Researcher: The surface this nanobody covers lies on an ArsC family protein from Alphaproteobacteria, and takes in one face of a helix, part of a second helix and the edge of a strand.

The target sequence is: MSMAATMKNNLTIYALKTCDSSKKAISSLRVAGHEVLVVDVRADGVSDDLLASWLALHGADVMINRKSTTWRNFDEATKAESPLALLRAHPTLMKRPVIVDGDHVHVGWGKDVQTAFSI

The starting nanobody is: EVQLVESGGGLVQPGGSLTLSCAASGSISSLVLLAWYRQAPGKKRELVAGIFGNGSTDYMDSVKGRFTISRDNAKNSVYLQMNSLRAEDTAVYYCAALETSGLRMKYYWGQGTLVTVSS

The two are predicted to dock like this:
Amino acid sequence: MSMAATMKNNLTIYALKTCDSSKKAISSLRVAGHEVLVVDVRADGVSDDLLASWLALHGADVMINRKSTTWRNFDEATKAESPLALLRAHPTLMKRPVIVDGDHVHVGWGKDVQTAFSI
Amino acid sequence: EVQLVESGGGLVQPGGSLTLSCAASGSISSLVLLAWYRQAPGKKRELVAGIFGNGSTDYMDSVKGRFTISRDNAKNSVYLQMNSLRAEDTAVYYCAALETSGLRMKYYWGQGTLVTVSS
């Protein structure tokens, strides 16, 4: 039995490998002692049940990056599709990072998320 | 804790109809997502239809216009009406529910009911 093994959580971070804010989140969480697994959302995908759950928990206004070039290039018919259909078809539209800590889900790397991890 | 039990699966000819039912062991009125998923052999589990807590619905493209999800809070039940069935709809269908508390979320899954569409 090792008391050192009581370090905080195993975290899964959903991000794109080139996203600078996600890199900052990953680095900060590892320095704080968390075990961090990174999922590249383009390469590995996000399952329907995870996307649906994140939309149900946080809402489309949080989960969809409407400032992205991808969003701005959509016609109005595409913008009117369900949020789940949009995220399923366009992983780069998803707000990043999504930080999964057991059954808790945080979105982004703002002060509220940093405070939740004591950073 | 919510237990989910599906019924209504079976063998049906192409073009036929089935109604799937899902009975919950407790109240479904506060759940943020009620959904039907399906999994065909060797395939990933996919969302077929969902009702979010705000009343909005989502359907996978291949079932739009053919399938309808509904809920009856008084009976703690979720339904999937499946019309114009095709061989590609053959799968085990799972009822699922999502409960949240703050940032925490928990999925509950039924055991599944088999739907076979075959001449």
């Amino acid at each position: 039995m090792s008391m050192a093994a009581t370090m905080k959580n195993n975290l899964t971070i959903y991000a794109l490998k080139t996203c600078d804010s996600s890199k900052k989140a990953i680095s900060s969480l590892r320095v704080a002692g968390h075990e961090v697994l990174v999922v590249d959302v383009r390469a590995d995908g996000v399952s329907d049940d995870l996307l649906a759950s994140w939309l149900a928990l946080h809402g489309a206004d949080v989960m969809i990056n409407r400032k992205s070039t991808t969003w701005r290039n959509f016609d109005e018919a595409t913008k009117a599709e369900s949020p789940l259909a949009l995220l399923r078809a366009h992983p780069t539209l998803m707000k990043r990072p999504v930080i999964v800590d057991g059954d808790h889900v945080h979105v982004g790397w703002g002060k509220d998320v940093q405070t939740a991890f004591s950073i | 804790e919510v237990q989910l039990v599906e019924s209504g699966g079976g063998l049906v000819q192409p073009g036929g109809s089935l109604t799937l039912s899902c009975a919950a062991s407790g109240s479904i009125s506060s759940l943020v997502l009620l959904a039907w998923y399906r999994q065909a052999p060797g395939k990933k589990r996919e969302l077929v239809a969902g009702i979010f807590g705000n009343g909005s619905t989502d359907y996978m493209d291949s079932v739009k216009g053919r399938f309808t999800i509904s809920r009856d809070n008084a009976k703690n039940s979720v339904y999937l009406q499946m019309n114009s069935l095709r061989a590609e709809d053959t799968a085990v269908y799972y009822c699922a529910a999502l409960e949240t508390s703050g940032l925490r979320m928990k999925y509950y899954w039924g055991q599944g009911t088999l739907v076979t569409v075959s001449s």

How do the two meet?

Modeller: Every structure and binding effect here comes from computation, with no measurement behind it. Numbering runs sequentially along each chain, without an antibody scheme. The target helix spanning D48 to L57 meets all three binder CDR loops and several framework residues. Binder D58 reaches target S82, L84 and R88, in and beside the second helix, while CDR3 pairs its backbone with target D103 and V105 along the strand edge.

Researcher: Call the best design so far the reference, and compare each candidate with it. What does the binder substitution G102M do in CDR3?

Modeller: Predicted affinity falls. The glycine only grazes target L57, and with methionine the binder has no reliable placement, so there are no new contacts to interpret.

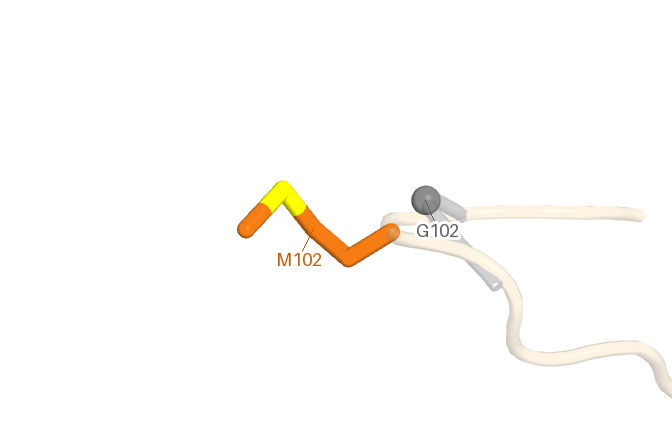
Close-up of G102M, with the old side chain gray and the new one orange; target residues would be blue, but none is near enough to draw. Dashes in these pictures mark polar contacts in a single prediction; some don't hold up in repeat predictions, and the text doesn't count them.

Researcher: And G102F, at the same position?

Modeller: It is also expected to hurt, and the bound arrangement is again uncertain. Since both large side chains fare poorly, the loop may need glycine's small size or backbone freedom near target L57. The start remains the reference.

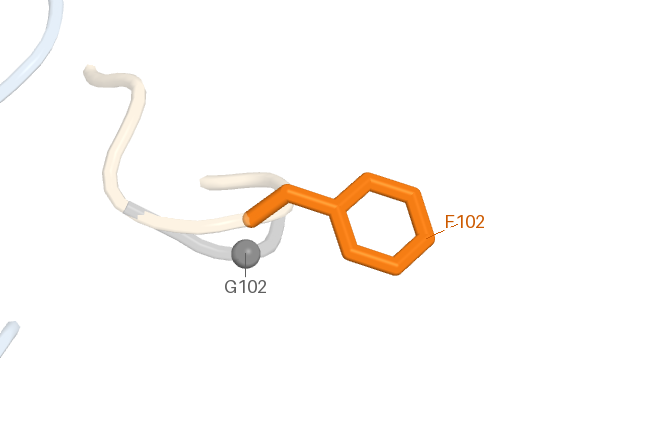
Close-up of G102F, with no target residue near enough to draw.

Researcher: What about L103S, one step along CDR3?

Modeller: Predicted binding is improved, and this candidate becomes the reference. Leucine rests against target H104 and H106. Serine instead hydrogen-bonds to H104, keeping the backbone bond with target V105. A small polar group may suit this histidine-bearing edge better, even though binder L47 loses its backbone bond to target D48 and binder Y107 loses its contacts with target D49.

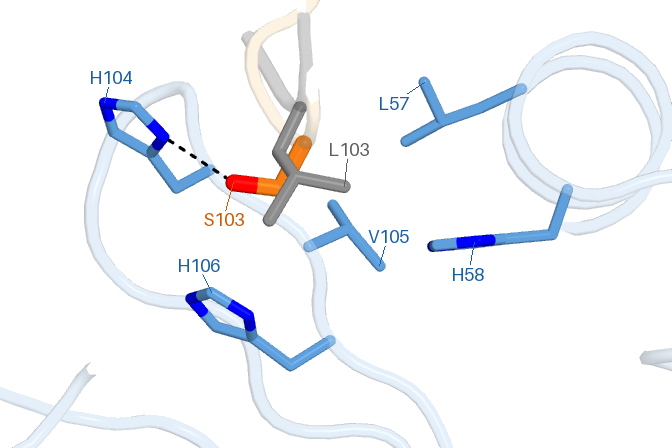
L103S shown with target L57, H58, H104, V105 and H106.

Researcher: How does F52N in CDR2 fare?

Modeller: Predicted affinity falls sharply. The phenylalanine covers target A52, L55 and A56, a nonpolar patch on the main helix. The asparagine candidate cannot be placed with confidence, but a short polar amide is plausibly a poor replacement for that ring.

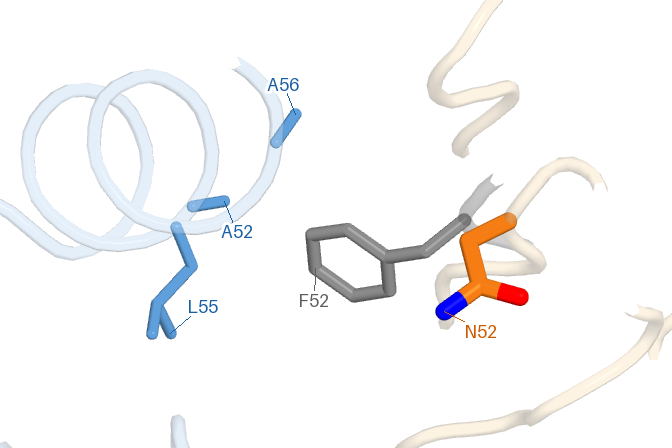
F52N shown with target A52, L55 and A56.

Researcher: What happens with L33V in CDR1?

Modeller: It is computed to be strongly unfavorable. Leucine lies against target A52 and A56, whereas valine yields no dependable complex. Alanines project very little from a helix, so the binder probably needs leucine's length to reach them.

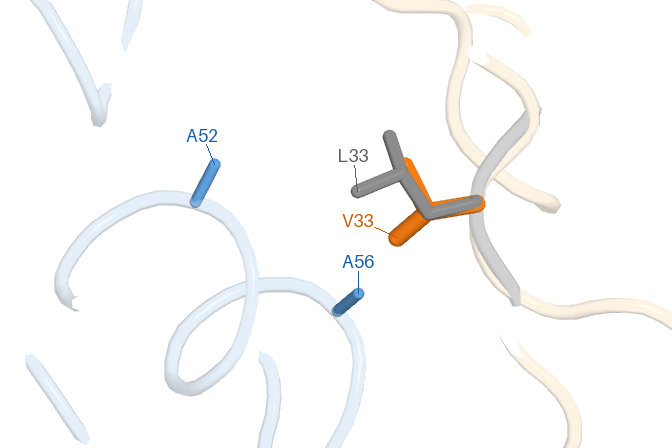
L33V, laid onto the earlier design's pose, with target A52 and A56.

Researcher: And its neighbour, V32G?

Modeller: Predicted affinity rises greatly, so the reference now carries V32G+L103S. Valine presses on target A56, while glycine hardly reaches it. Less contact does not by itself explain the gain. Removing the branched side chain may relieve crowding or let CDR1 adopt a more comfortable shape.

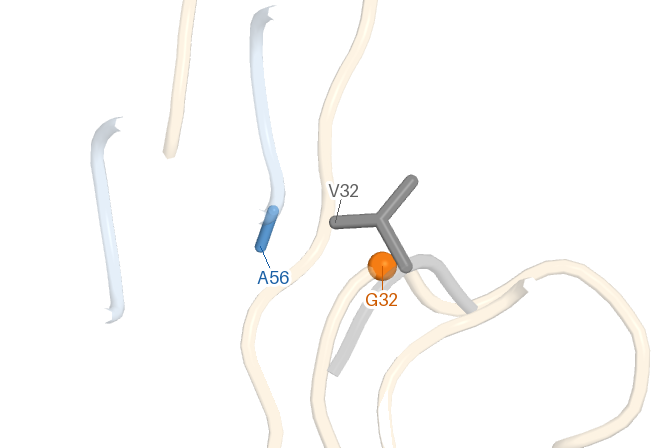
V32G shown with target A56.

Researcher: Back in CDR3, what does Y107D do?

Modeller: Predicted binding is reduced. Tyrosine leans on target S53, and aspartate keeps no lasting contact with the target. It also brings a negative charge near target D49, which may add to the cost of losing the ring.

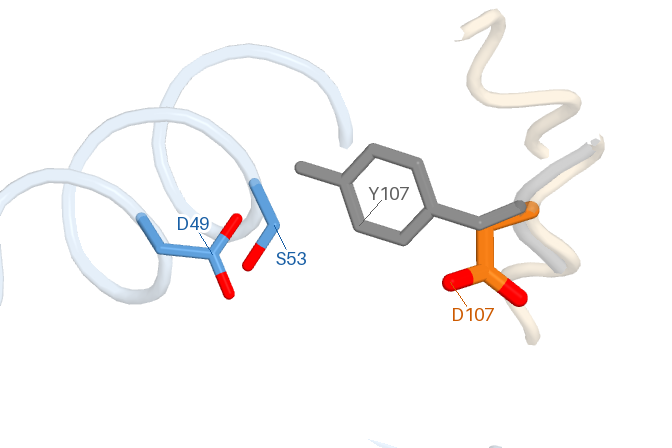
Y107D shown with target D49 and S53.

Researcher: How about M105L in the same loop?

Modeller: Predicted binding is essentially unchanged, and the reference keeps methionine. Both side chains nestle among target S53, L57 and V105, and both residues make a backbone hydrogen bond with target D103. Either hydrophobic shape seems able to fill this space between helix and strand.

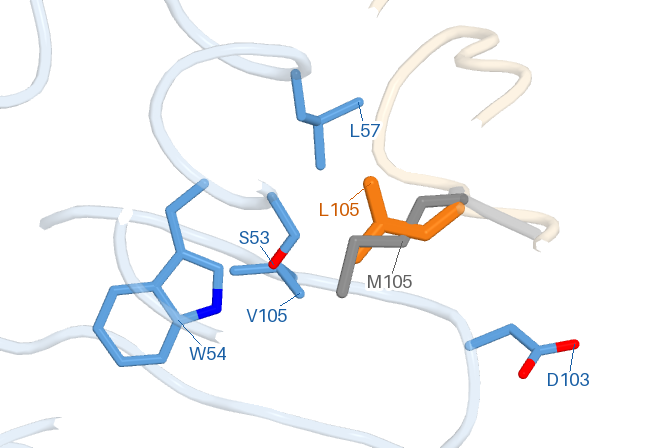
M105L shown with target S53, W54, L57, D103 and V105.

Researcher: What follows from R104D, just before it?

Modeller: That substitution is expected to hurt. Arginine forms a salt bridge with target D103 and lies against target H104. Aspartate still touches H104 and hydrogen-bonds to it, but the salt bridge disappears, as does the bond from binder S103 to that histidine. Facing an acidic target residue with another acid probably costs more than the new bond returns.

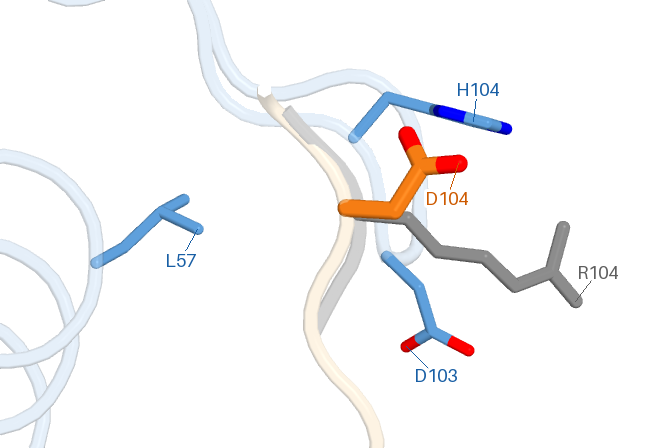
R104D shown with target L57, D103 and H104.

Researcher: And T100Y, also in CDR3?

Modeller: Predicted affinity falls steeply. Threonine sits against target L57, and with tyrosine no trustworthy binding geometry emerges. The ring may be too large for this spot, though there are no contacts to confirm that.

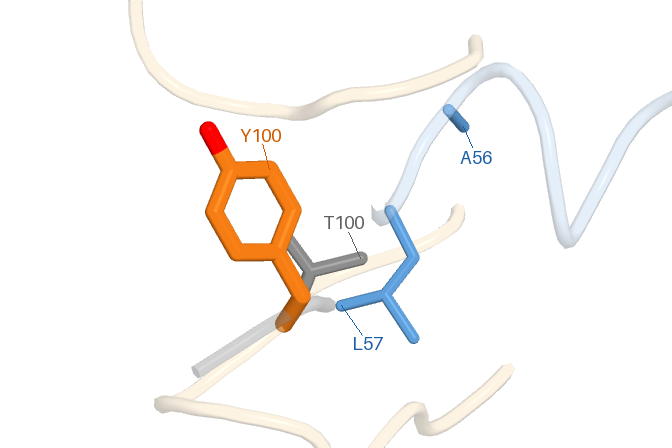
T100Y shown with target A56 and L57.

Researcher: What does L98F do, near the start of that loop?

Modeller: Predicted binding is greatly reduced. Both leucine and phenylalanine contact target S53, and binder D58 even gains packing against target S82, so the contacts do not explain the loss. One possibility is that a broad, rigid ring fits poorly so close to the helix.

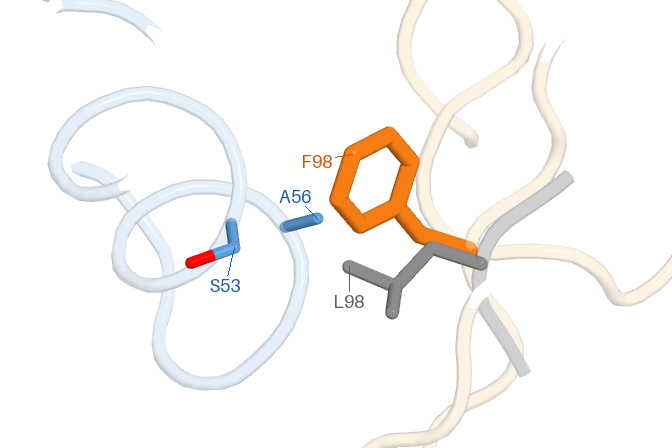
L98F shown with target S53 and A56.

Researcher: How does Y107H compare with the reference?

Modeller: It is computed to be about neutral, so tyrosine stays. Histidine replaces packing on target S53 with a hydrogen bond to it. Taken with the aspartate candidate, this suggests that the position needs to stay engaged with that serine, and that either ring can do so.

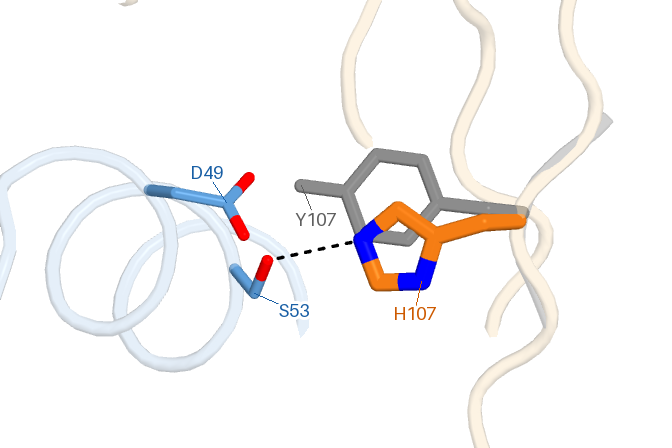
Y107H shown with target D49 and S53.

Researcher: What about T100L?

Modeller: It is computed to be unfavorable. Leucine keeps threonine's contact with target L57 and adds target A56. Elsewhere, binder L47 gains contacts with target D48 and L84, and binder Y107 bonds to the backbone of target D49. However, binder L33 leaves target A52, and binder D58 loses its salt bridge with target R88. Extra bulk may shift the whole binder, which would also fit the tyrosine result here.

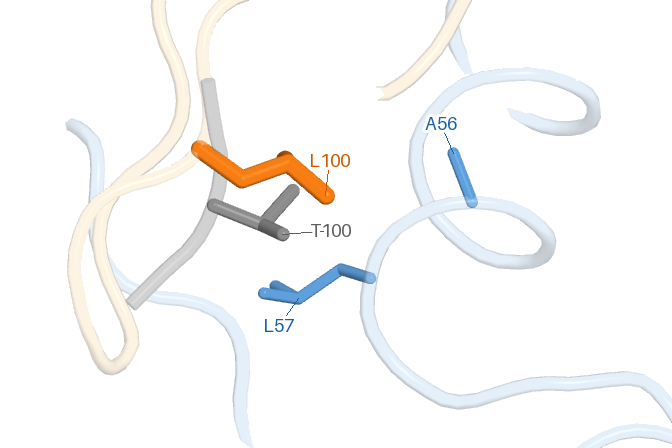
T100L shown with target A56 and L57.

Researcher: And M105N?

Modeller: This is expected to hurt badly. Asparagine keeps the backbone bond with target D103 and the contact with target L57, and it hydrogen-bonds to the backbone of target S53. But methionine's packing on target S53 and V105 is gone. New contacts from binder D58 to target S82 and from binder Y107 to target D49 do not make up for it. Since leucine is tolerated, nonpolar filling is probably what matters.

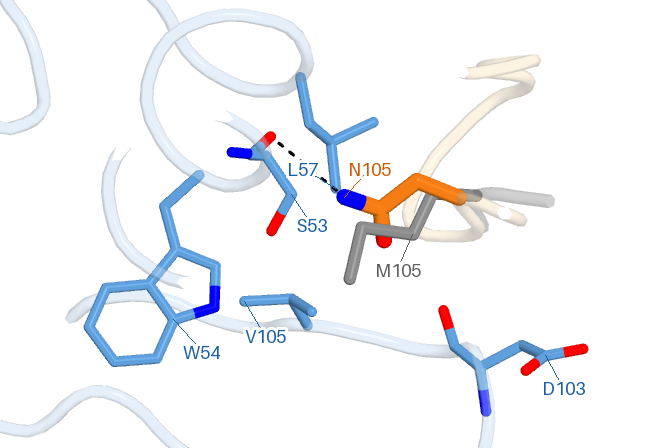
M105N shown with target S53, W54, L57, D103 and V105.

Researcher: Returning to CDR1, how does L33A fare?

Modeller: Predicted affinity falls a long way. In the reference, leucine meets target A52, whereas alanine merely brushes target A56. Binder F52 also loses its contact with target A52. As with valine, a shorter side chain seems unable to bridge the gap, and leucine may also help seat the CDR2 ring.

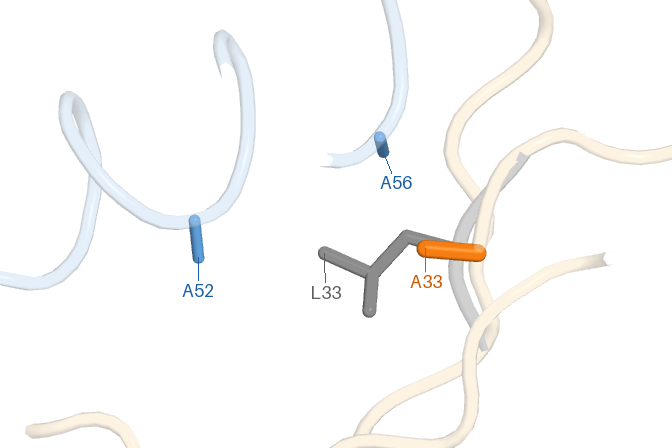
L33A shown with target A52 and A56.

Researcher: What is the effect of F52M?

Modeller: It is computed to be highly unfavorable. Methionine still touches target A52 and A56 but misses target L55, which phenylalanine reaches. Together with the asparagine result, this suggests that the patch calls for a broad aromatic face, and that being hydrophobic is not enough.

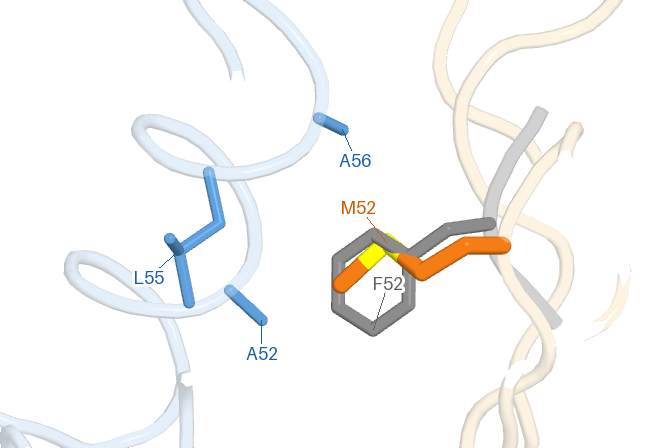
F52M shown with target A52, L55 and A56.

Researcher: And G53F, next to it in CDR2?

Modeller: Predicted affinity stays about level, and the reference keeps glycine. Neither residue makes a sustained contact with the target, which probably explains why the bulk is tolerated. A salt bridge appears between binder D61 and target R88, without an evident net benefit.

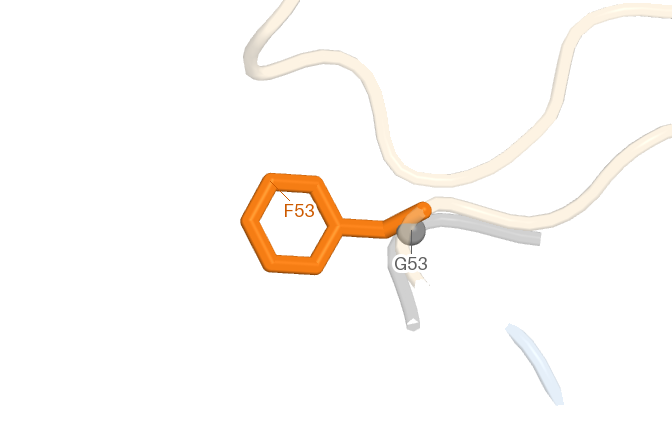
Close-up of G53F, with no target residue near enough to draw.

Researcher: What does F52Y do?

Modeller: It is expected to help, and this candidate becomes the reference. Tyrosine covers target A52, L55 and A56 just as phenylalanine does. Meanwhile target R88 changes partners, losing its salt bridge with binder D58 and gaining one with binder D61, plus a hydrogen bond to the backbone of binder Y59. That rearrangement may contribute, although the D61 bridge also appears with G53F and brings no clear gain there. The added hydroxyl has no identified hydrogen-bond partner on the target, so the cause remains uncertain.

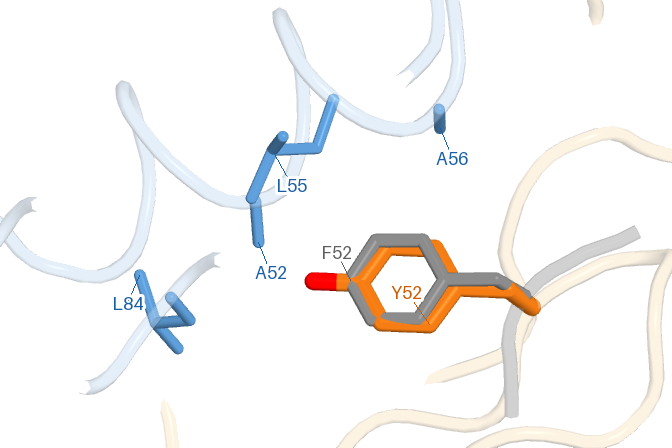
F52Y shown with target A52, L55, A56 and L84.

Researcher: Which design comes out best overall?

Modeller: The one carrying V32G+F52Y+L103S. Its predicted binding is greatly improved over the start, and its interface is modelled with confidence.

Its sequence is: EVQLVESGGGLVQPGGSLTLSCAASGSISSLGLLAWYRQAPGKKRELVAGIYGNGSTDYMDSVKGRFTISRDNAKNSVYLQMNSLRAEDTAVYYCAALETSGSRMKYYWGQGTLVTVSS

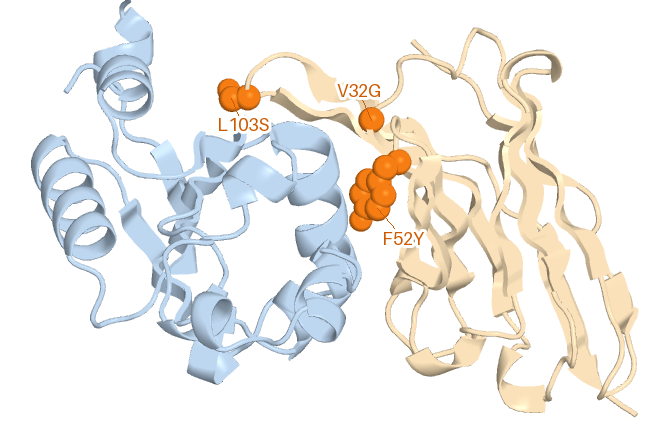
The whole final complex, with the target pale blue, the binder pale orange and the side chains that differ from the start as orange spheres.

Researcher: So what does this target want from a binder?

Modeller: Along the main helix, the predictions favor closely sized packing. That means an aromatic ring at binder position 52, preferably tyrosine, over target A52, L55 and A56, with leucine at binder 33 and glycine at binder 32. They also favor binder L98 against target S53, tyrosine or histidine at binder 107 beside that same serine, and the compact binder T100 against target L57.

At the strand edge, they favor CDR3 backbone pairing supported by three binder side chains: serine at 103 bonding to target H104, arginine at 104 pairing with target D103, and methionine or leucine at 105 filling the space between strand and helix. In the best model, binder Y37 and L47 also meet the acidic start of the main helix, and binder D58, Y59 and D61 hold the region of the second, though no substitution tests these directly.

On the binder, the predictions argue against added bulk at 98, 100 and 102, shorter side chains at 33, loss of the ring at 52, a polar amide at 105, and aspartate at 104 or 107, where the target already presents negative charge.